The surface this binder covers is the exposed edge of a β-strand, together with a neighboring helix and nearby loops. It belongs to the 6-O-methylguanine DNA methyltransferase, DNA binding domain protein of Chlamydia ibidis, and the sequence used here may be just one domain of that protein.

Target sequence: MERKDFFLVSENSKHSLYQACSQGLSVAKRPPLQLIVHFENNTVVKTRLSIAPVFSCLFLGPGSHKAMEDIVVWCAKYTEKMSPSPTSYIKKSQLSHTQQEILDCIANIPFGHTMTSYEVARIINTDFQTVEKFCSYNPFVLLYPCHRVIRENYNDSSLGEQTRNILLQFEGIHLK

The starting design is a 63-residue minibinder: MKFSLKEEKGQFNIFEVFRSKKDGKYSPSGVKVTIVVDTDDEDEIKDAKEFAKHLVKLYEKIY

Here is the predicted structure of the unmutated complex.
Amino acid sequence: MERKDFFLVSENSKHSLYQACSQGLSVAKRPPLQLIVHFENNTVVKTRLSIAPVFSCLFLGPGSHKAMEDIVVWCAKYTEKMSPSPTSYIKKSQLSHTQQEILDCIANIPFGHTMTSYEVARIINTDFQTVEKFCSYNPFVLLYPCHRVIRENYNDSSLGEQTRNILLQFEGIHLK
Amino acid sequence: MKFSLKEEKGQFNIFEVFRSKKDGKYSPSGVKVTIVVDTDDEDEIKDAKEFAKHLVKLYEKIY
């Protein structure tokens, strides 16, 4: 299936593509996002998402060939609506023990499913405010799916509201 | 599905290539992968190029 089938719109194409995707016209195939992967010393130190017409990767910095290959494969599996595990080449050692537990917990939330911040907090024996705060500053957006955590307070510093809504819509998650 | 590789100043771009229904010609679409290569070392540039070629083959297997 080629991207051309979803995009017939003119000069304001980025904004118009977002609106069409939000209405479900292109969500069935691929999310209109670019995954930006930052490398330092051959490991992933940060990811970000931007709105883009093609689901794609931008690799920045001196990266491991294995890590880049893992992420390319991860993205392909994601577009097939699978729940792939993130690459082992993600640098988590700078995070606190609790932050690492939050990531490990949310990585196990399958495609199209959710957990509340209260449920995550209970599993790892912390409070929901700690979970929600860290989800807002998730350094590895998409690969660690903080968008699947239902929160009372969405302070979306890392992911952003528009990008979160695109991911939720692509995954068929309907927040009540 | 067909992919192509283009080397530009300081980066390698991998494109998905679409065949036009009107004339059957292949044209590039949006970029699937960009690998930024910020070095003047010819061996490092060669290594990055060979990896980019590997990724094209990987994409053709996946898609």

All structures and binding outcomes here are predictions, with no laboratory measurements behind them.

At the start, the binder's third strand pairs with the target's strand, with binder K32, T34 and V36 making backbone hydrogen bonds to target C57 and F59. The binder's helix lies along the target's helix, from target H65 to A76. Each variant is built on and compared with the baseline, the best design so far. Changes are always in the binder, and residues belong to the binder unless marked as the target's.

The first variant combines V36L, I62V and Y63M. V36 hydrogen-bonds to the backbone of target F59 and rests against target L60, while I62 and Y63 both touch target A76. Computed binding goes down. The variant has no reliable placement on the target, so its contacts cannot be read, and the cause could lie in the strand, at the helix end, or both.

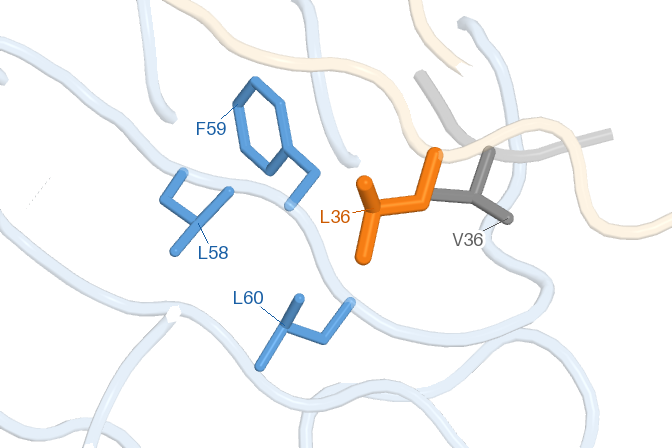
V36L beside target L58, F59 and L60, with the old side chain in gray, the new one in orange and target residues in blue. Dashes in these pictures mark polar contacts in a single prediction; the discussion ignores those that don't recur across predictions.

Next come M1E, F51W and Y63V. M1 has no lasting contact, F51 lies against target H65 and M68, and Y63 meets target A76. Again computed binding drops, and no dependable bound structure emerges. Tryptophan may be too bulky to fit between the two helices, but its effect cannot be separated from the other changes.

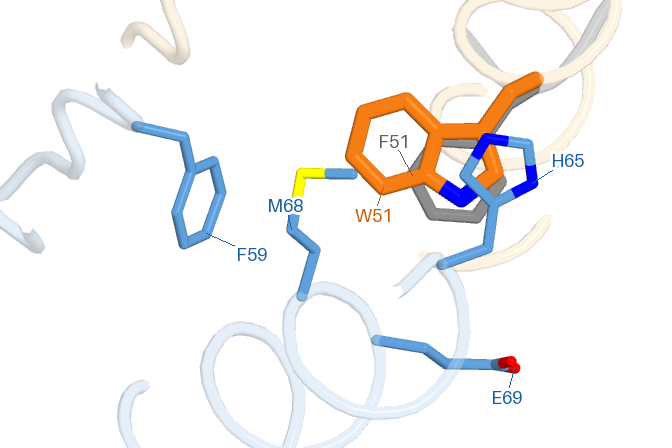
F51W, overlaid on the baseline pose, with target F59, H65, M68 and E69.

I14R replaces a second-strand isoleucine that makes no consistent contact with the target. Computed binding goes up sharply, and this variant becomes the baseline. The arginine only grazes target L58, but the binder repositions. V31 now sits against target F55, S56 and C75, while Y63 leaves target A76. Target R30 loses its salt bridge to E16, along with its proximity to the like-charged K32. The gain probably comes from this new seating more than from any contact of the arginine itself.

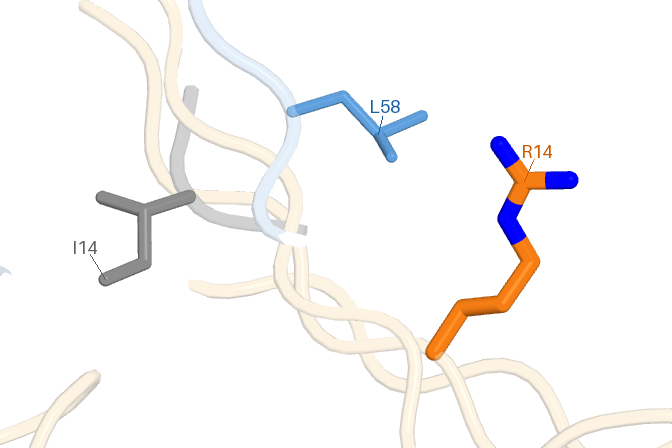
I14R near target L58, with the earlier binder overlaid on the new pose.

F12S, R14L and V36I are then tried together. F12 touches target F6, R14 brushes target L58, and V36 contacts target F6, L58 and L60 while pairing with the backbone of target F59 and G61. Computed binding holds roughly level, so the baseline stays. I36 keeps the valine's contacts, whereas S12 and L14 make no steady ones. New contacts from D38 and T39 to the target's N-terminal segment may offset that loss.

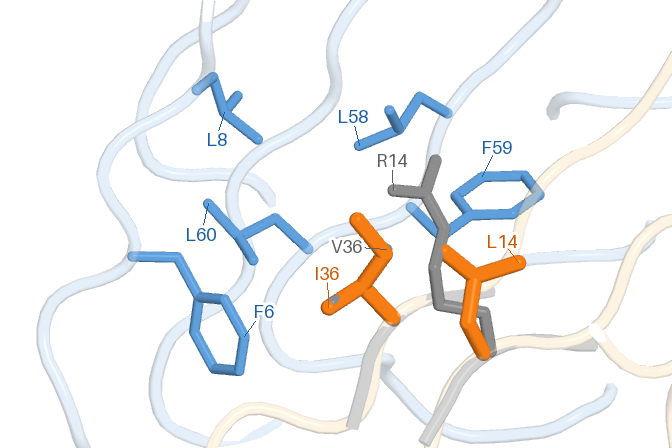
V36I and R14L with target F6, L8, L58, F59 and L60.

D47F, L55F and L58F put three phenylalanines on the binder's helix. D47 hydrogen-bonds to target H65, L55 touches target V72, and binder L58 touches target E69. The result is a steep fall in computed binding, with no convincing docked arrangement. Three added rings could crowd the helices, and phenylalanine cannot supply aspartate's side-chain hydrogen bond.

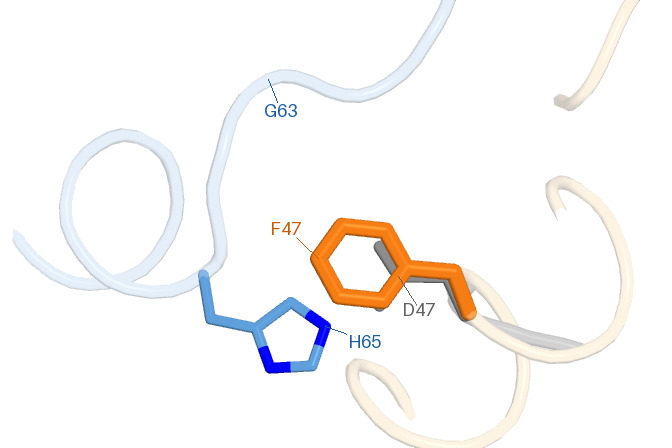
D47F, superimposed on the baseline pose, with target G63 and H65.

T34M alters the middle of the paired strand, where threonine bonds through its backbone to target C57 and F59 and leans on target L58. Computed binding declines. Methionine retains all of this and also reaches target Q34, so the contacts do not explain the loss. One possibility is that threonine, branched at its β-carbon, better supports the strand's shape.

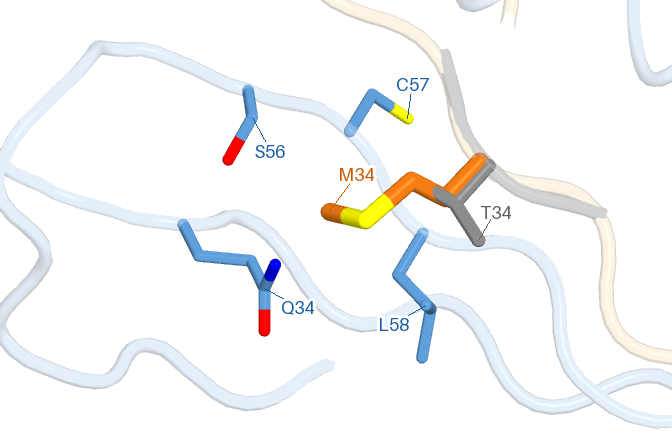
T34M with target Q34, S56, C57 and L58.

S27Q lengthens a loop residue that has no regular partner on the target. This sends computed binding down. The glutamine just skims target G24 and L25, which offers no clear reason for the decline.

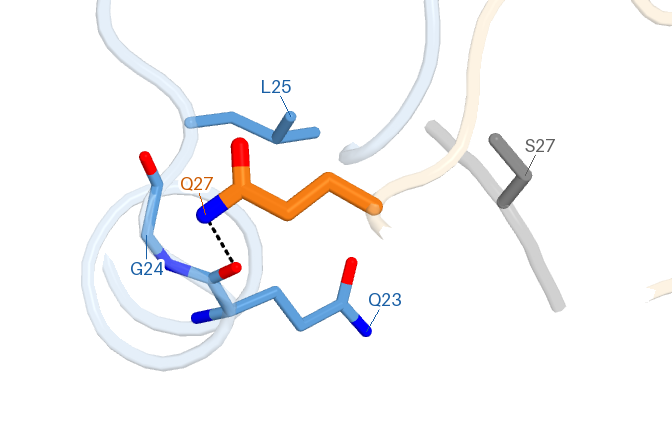
S27Q near target Q23, G24 and L25, with the baseline overlaid on the new pose.

R14V removes the arginine that lightly touches target L58. Computed binding goes down. Valine finds no stable contact, and the binder shifts: V31 leaves target F55, S56 and C75, and K32 again approaches target R30. This partly undoes the rearrangement seen with I14R. Isoleucine and valine are both β-branched, whereas arginine and the leucine tolerated in a combined variant are not, so shape may matter more than charge here.

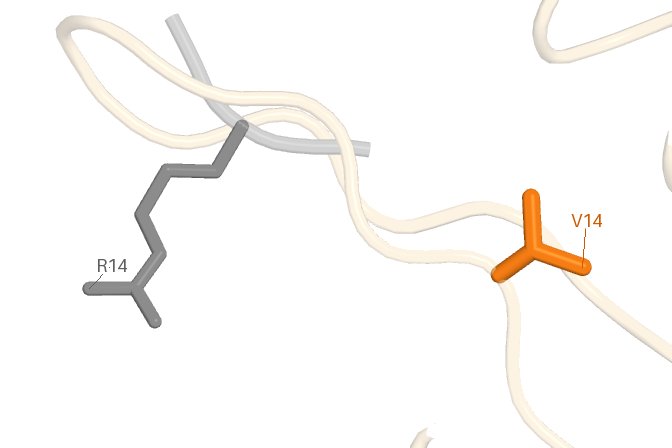
R14V, with the baseline overlaid on the new pose and no target residue near enough to draw.

Another variant carries V37A, D47Q and F51M. V37 grazes target P62, D47 hydrogen-bonds to target H65, and F51 fits against target H65, M68 and E69. Computed binding falls a long way. A37 loses contact, Q47 only brushes target H65, and M51 keeps target H65 and M68 but not E69. Nearby packing also rearranges. The lost hydrogen bonds at position 47 are a plausible cause, though no change is isolated.

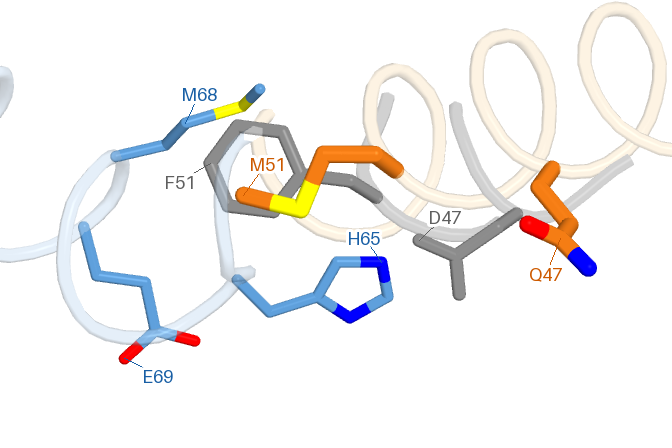
F51M and D47Q with target H65, M68 and E69.

K32I replaces a lysine that lies along target V54 and S56 and pairs with the backbone of target F55 and C57. There is a large drop in computed binding. Isoleucine keeps only the bond to target C57, the binder moves, and V31 loses its contacts. In this setting, the change seems to loosen one end of the strand pairing with nothing to compensate.

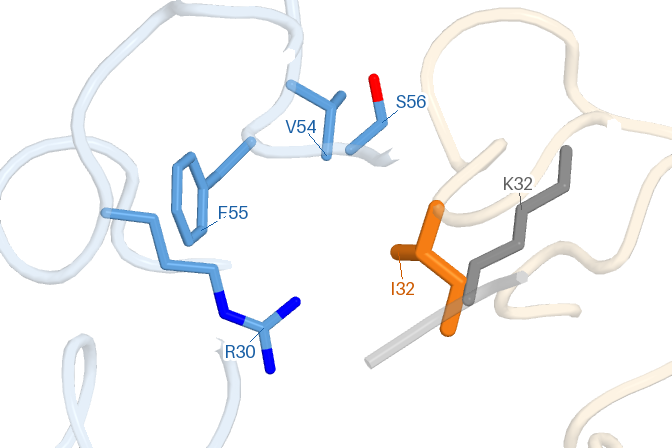
K32I with target R30, V54, F55 and S56.

F51Y adds a single hydroxyl to the ring nestled against target H65, M68 and E69. Computed binding plunges, and the binder can no longer be placed with confidence. A likely reading is that the site has no room for the hydroxyl, or buries it without a hydrogen-bond partner.

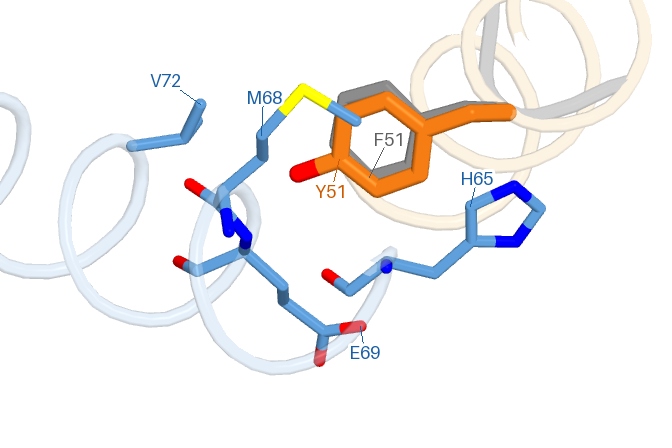
F51Y, overlaid on the baseline pose, with target H65, M68, E69 and V72.

F12I, E50F and F51E follow. F12 contacts target F6, E50 lightly meets target H65, and F51 rests on the target's helix as before. Computed binding goes far down, leaving no trustworthy structure to inspect. Glutamate at position 51 would put a negative charge in a packed site beside target E69, which makes it a reasonable suspect among the three.

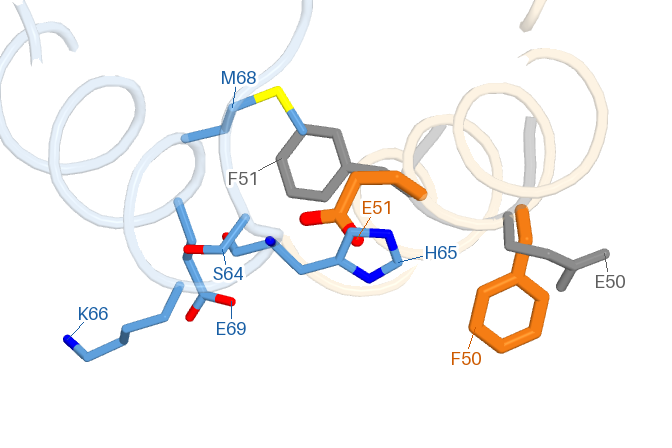
F51E and E50F, superimposed on the baseline pose, with target S64, H65, K66, M68 and E69.

S29Y, K32L and D38E are made together. S29 skims target R30, K32 holds the target's strand from V54 to C57, and D38 forms a salt bridge with target R3. Computed binding rises, and all three changes join I14R in the baseline. In a shifted pose, Y29 lies against target P53 and V54. L32 keeps only the backbone bond to target C57, E38 just reaches target L60 and G61, and V31 loses its contacts, which are evidently dispensable here. An aromatic ring suits a proline and valine surface and may outweigh these losses, but the tyrosine is not tested alone.

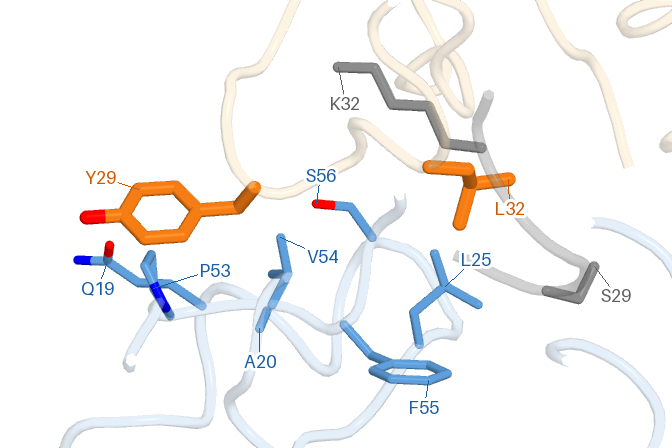
K32L and S29Y with target residues including L25, P53, V54, F55 and S56.

I62L changes the residue near the binder's helix end that touches target A76. Computed binding is about the same, and the change is not kept. Leucine has no persistent contact, but the binder shifts and V36 gains a backbone bond to target G61, perhaps an even trade.

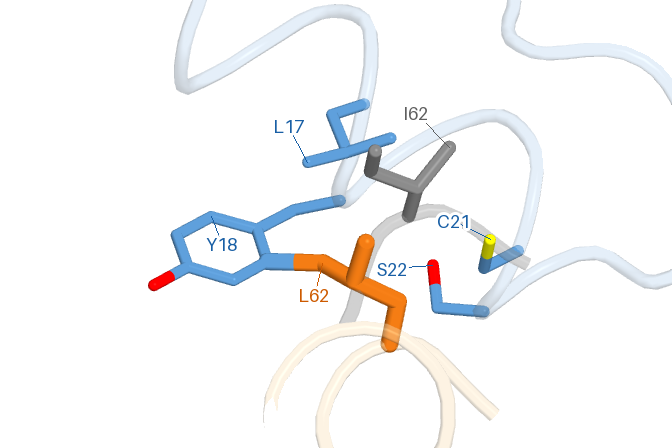
I62L with target L17, Y18, C21 and S22, the baseline overlaid on the new pose.

L32V shortens a residue whose only contact is its backbone bond to target C57. With computed binding little changed, leucine stays. The bond survives, and a shift brings I35 to target P62, V36 to target G61 and Y63 to target R30. Position 32 appears to work mainly through its backbone in this baseline, and β-branching alone is unlikely to explain the earlier K32I result.

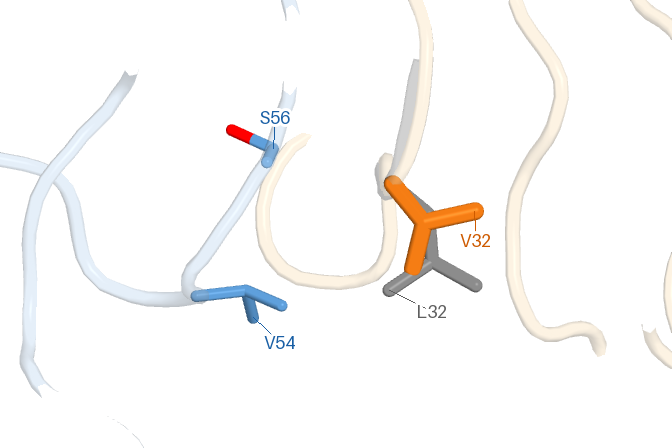
L32V near target V54 and S56, with the baseline superimposed on the new pose.

F51L swaps the ring against target H65, M68 and E69 for a smaller aliphatic group. Computed binding stays about level, and phenylalanine is retained. Leucine still meets target H65 and M68, while binder L58 picks up target V72. The site thus seems to need a well-fitting nonpolar group, which need not be aromatic. Methionine makes the same contacts in the earlier triple variant, adding to the suspicion on D47Q there.

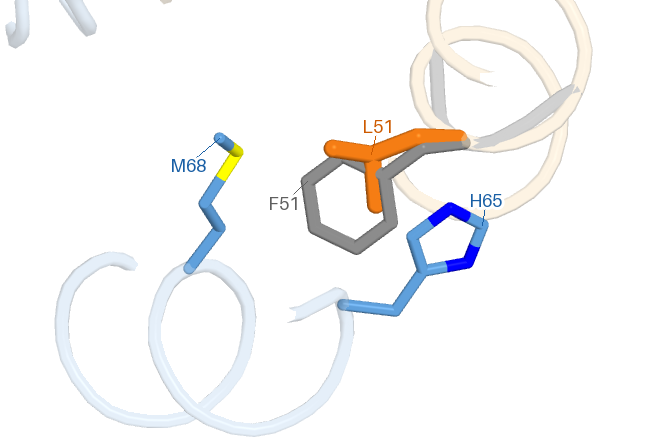
F51L with target H65 and M68, the baseline overlaid on the new pose.

L32A, H54F and Y59F come as a set. L32 pairs with target C57, H54 hydrogen-bonds to target E69, and Y59 sits on target V72. Computed binding drops steeply. Although the pose shifts, A32 and F59 of the binder keep their predecessors' contacts, while F54 presses on target E69 without a hydrogen bond. Covering a carboxylate while removing its polar partner could be costly, though the other changes may contribute.

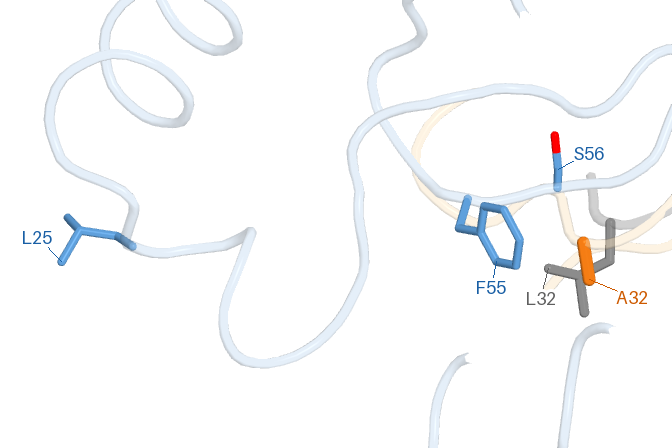
L32A with target L25, F55 and S56.

D47T replaces the aspartate that both touches and hydrogen-bonds to target H65. Computed binding goes down. The binder moves, and threonine still contacts the histidine, but the hydrogen bond now involves backbone. This suggests that the carboxylate is the better partner for the histidine ring.

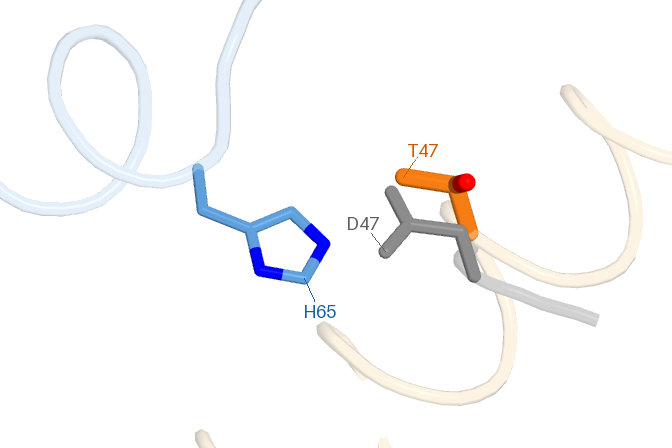
D47T beside target H65.

S20A, Y29Q and D47E alter three separate sites. S20 has no steady partner, Y29 covers target P53 and V54, and D47 bonds to target H65. Computed binding slips below the baseline. In the altered pose, A20 still has no partner, Q29 only grazes target V54, and E47 hardly meets target H65. Either weakened contact could be responsible, and the glutamate hints that charge without the matching length is not enough.

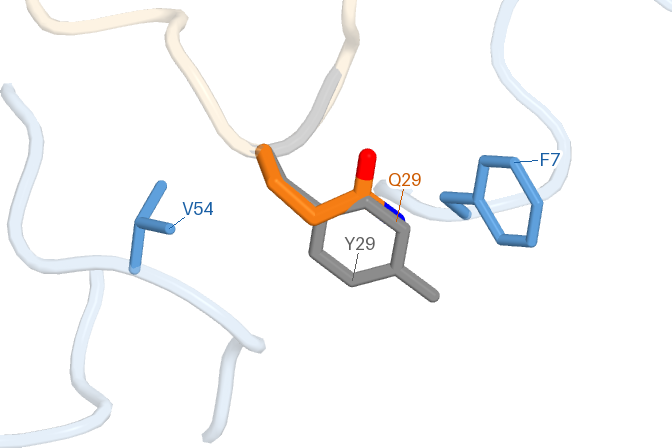
Y29Q near target F7 and V54, with the baseline overlaid on the new pose.

The best design overall carries I14R, S29Y, K32L and D38E. Its computed binding is far above that of the start, and its interface is predicted with confidence. Alongside the strand and helix contacts, R19 and K21 touch target Q23, and Y63 hydrogen-bonds to target R30.

Final sequence: MKFSLKEEKGQFNRFEVFRSKKDGKYSPYGVLVTIVVETDDEDEIKDAKEFAKHLVKLYEKIY

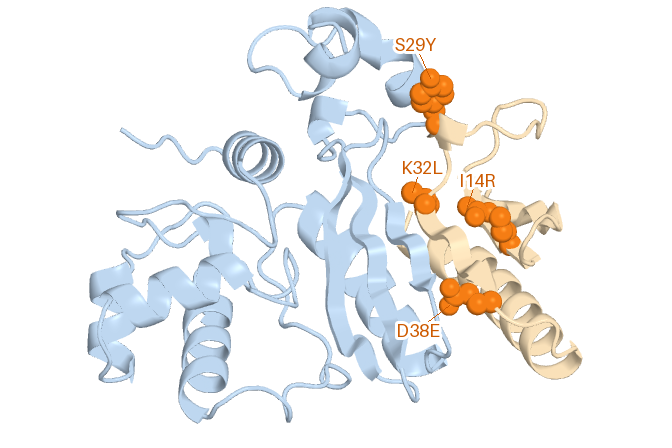
The final complex, with the target in pale blue, the binder in pale orange and side chains that differ from the start as orange spheres.

For this target, the predictions favor a strand that pairs with target C57 and F59 through binder positions 32, 34 and 36. Threonine is preferred to methionine at 34, and valine, or probably isoleucine, suits 36. Along the helix, they favor aspartate at 47 for target H65, phenylalanine or leucine at 51 against target H65 and M68, and probably a hydrogen-bonding residue at 54 for target E69, with L55, L58 and Y59 completing the packing. Arginine at 14 is favored, apparently for how it seats the binder, as is tyrosine at 29 over target P53 and V54 when accompanied by L32 and E38.

The predictions argue against tyrosine at 51, and less directly against tryptophan or a charge there. They also discourage replacing D47, loading the helix face with extra aromatic rings, placing isoleucine or valine at 14, and making K32I on its own. Added contacts do not reliably raise computed binding, so each side chain is best judged by its fit and by how the whole binder settles around it.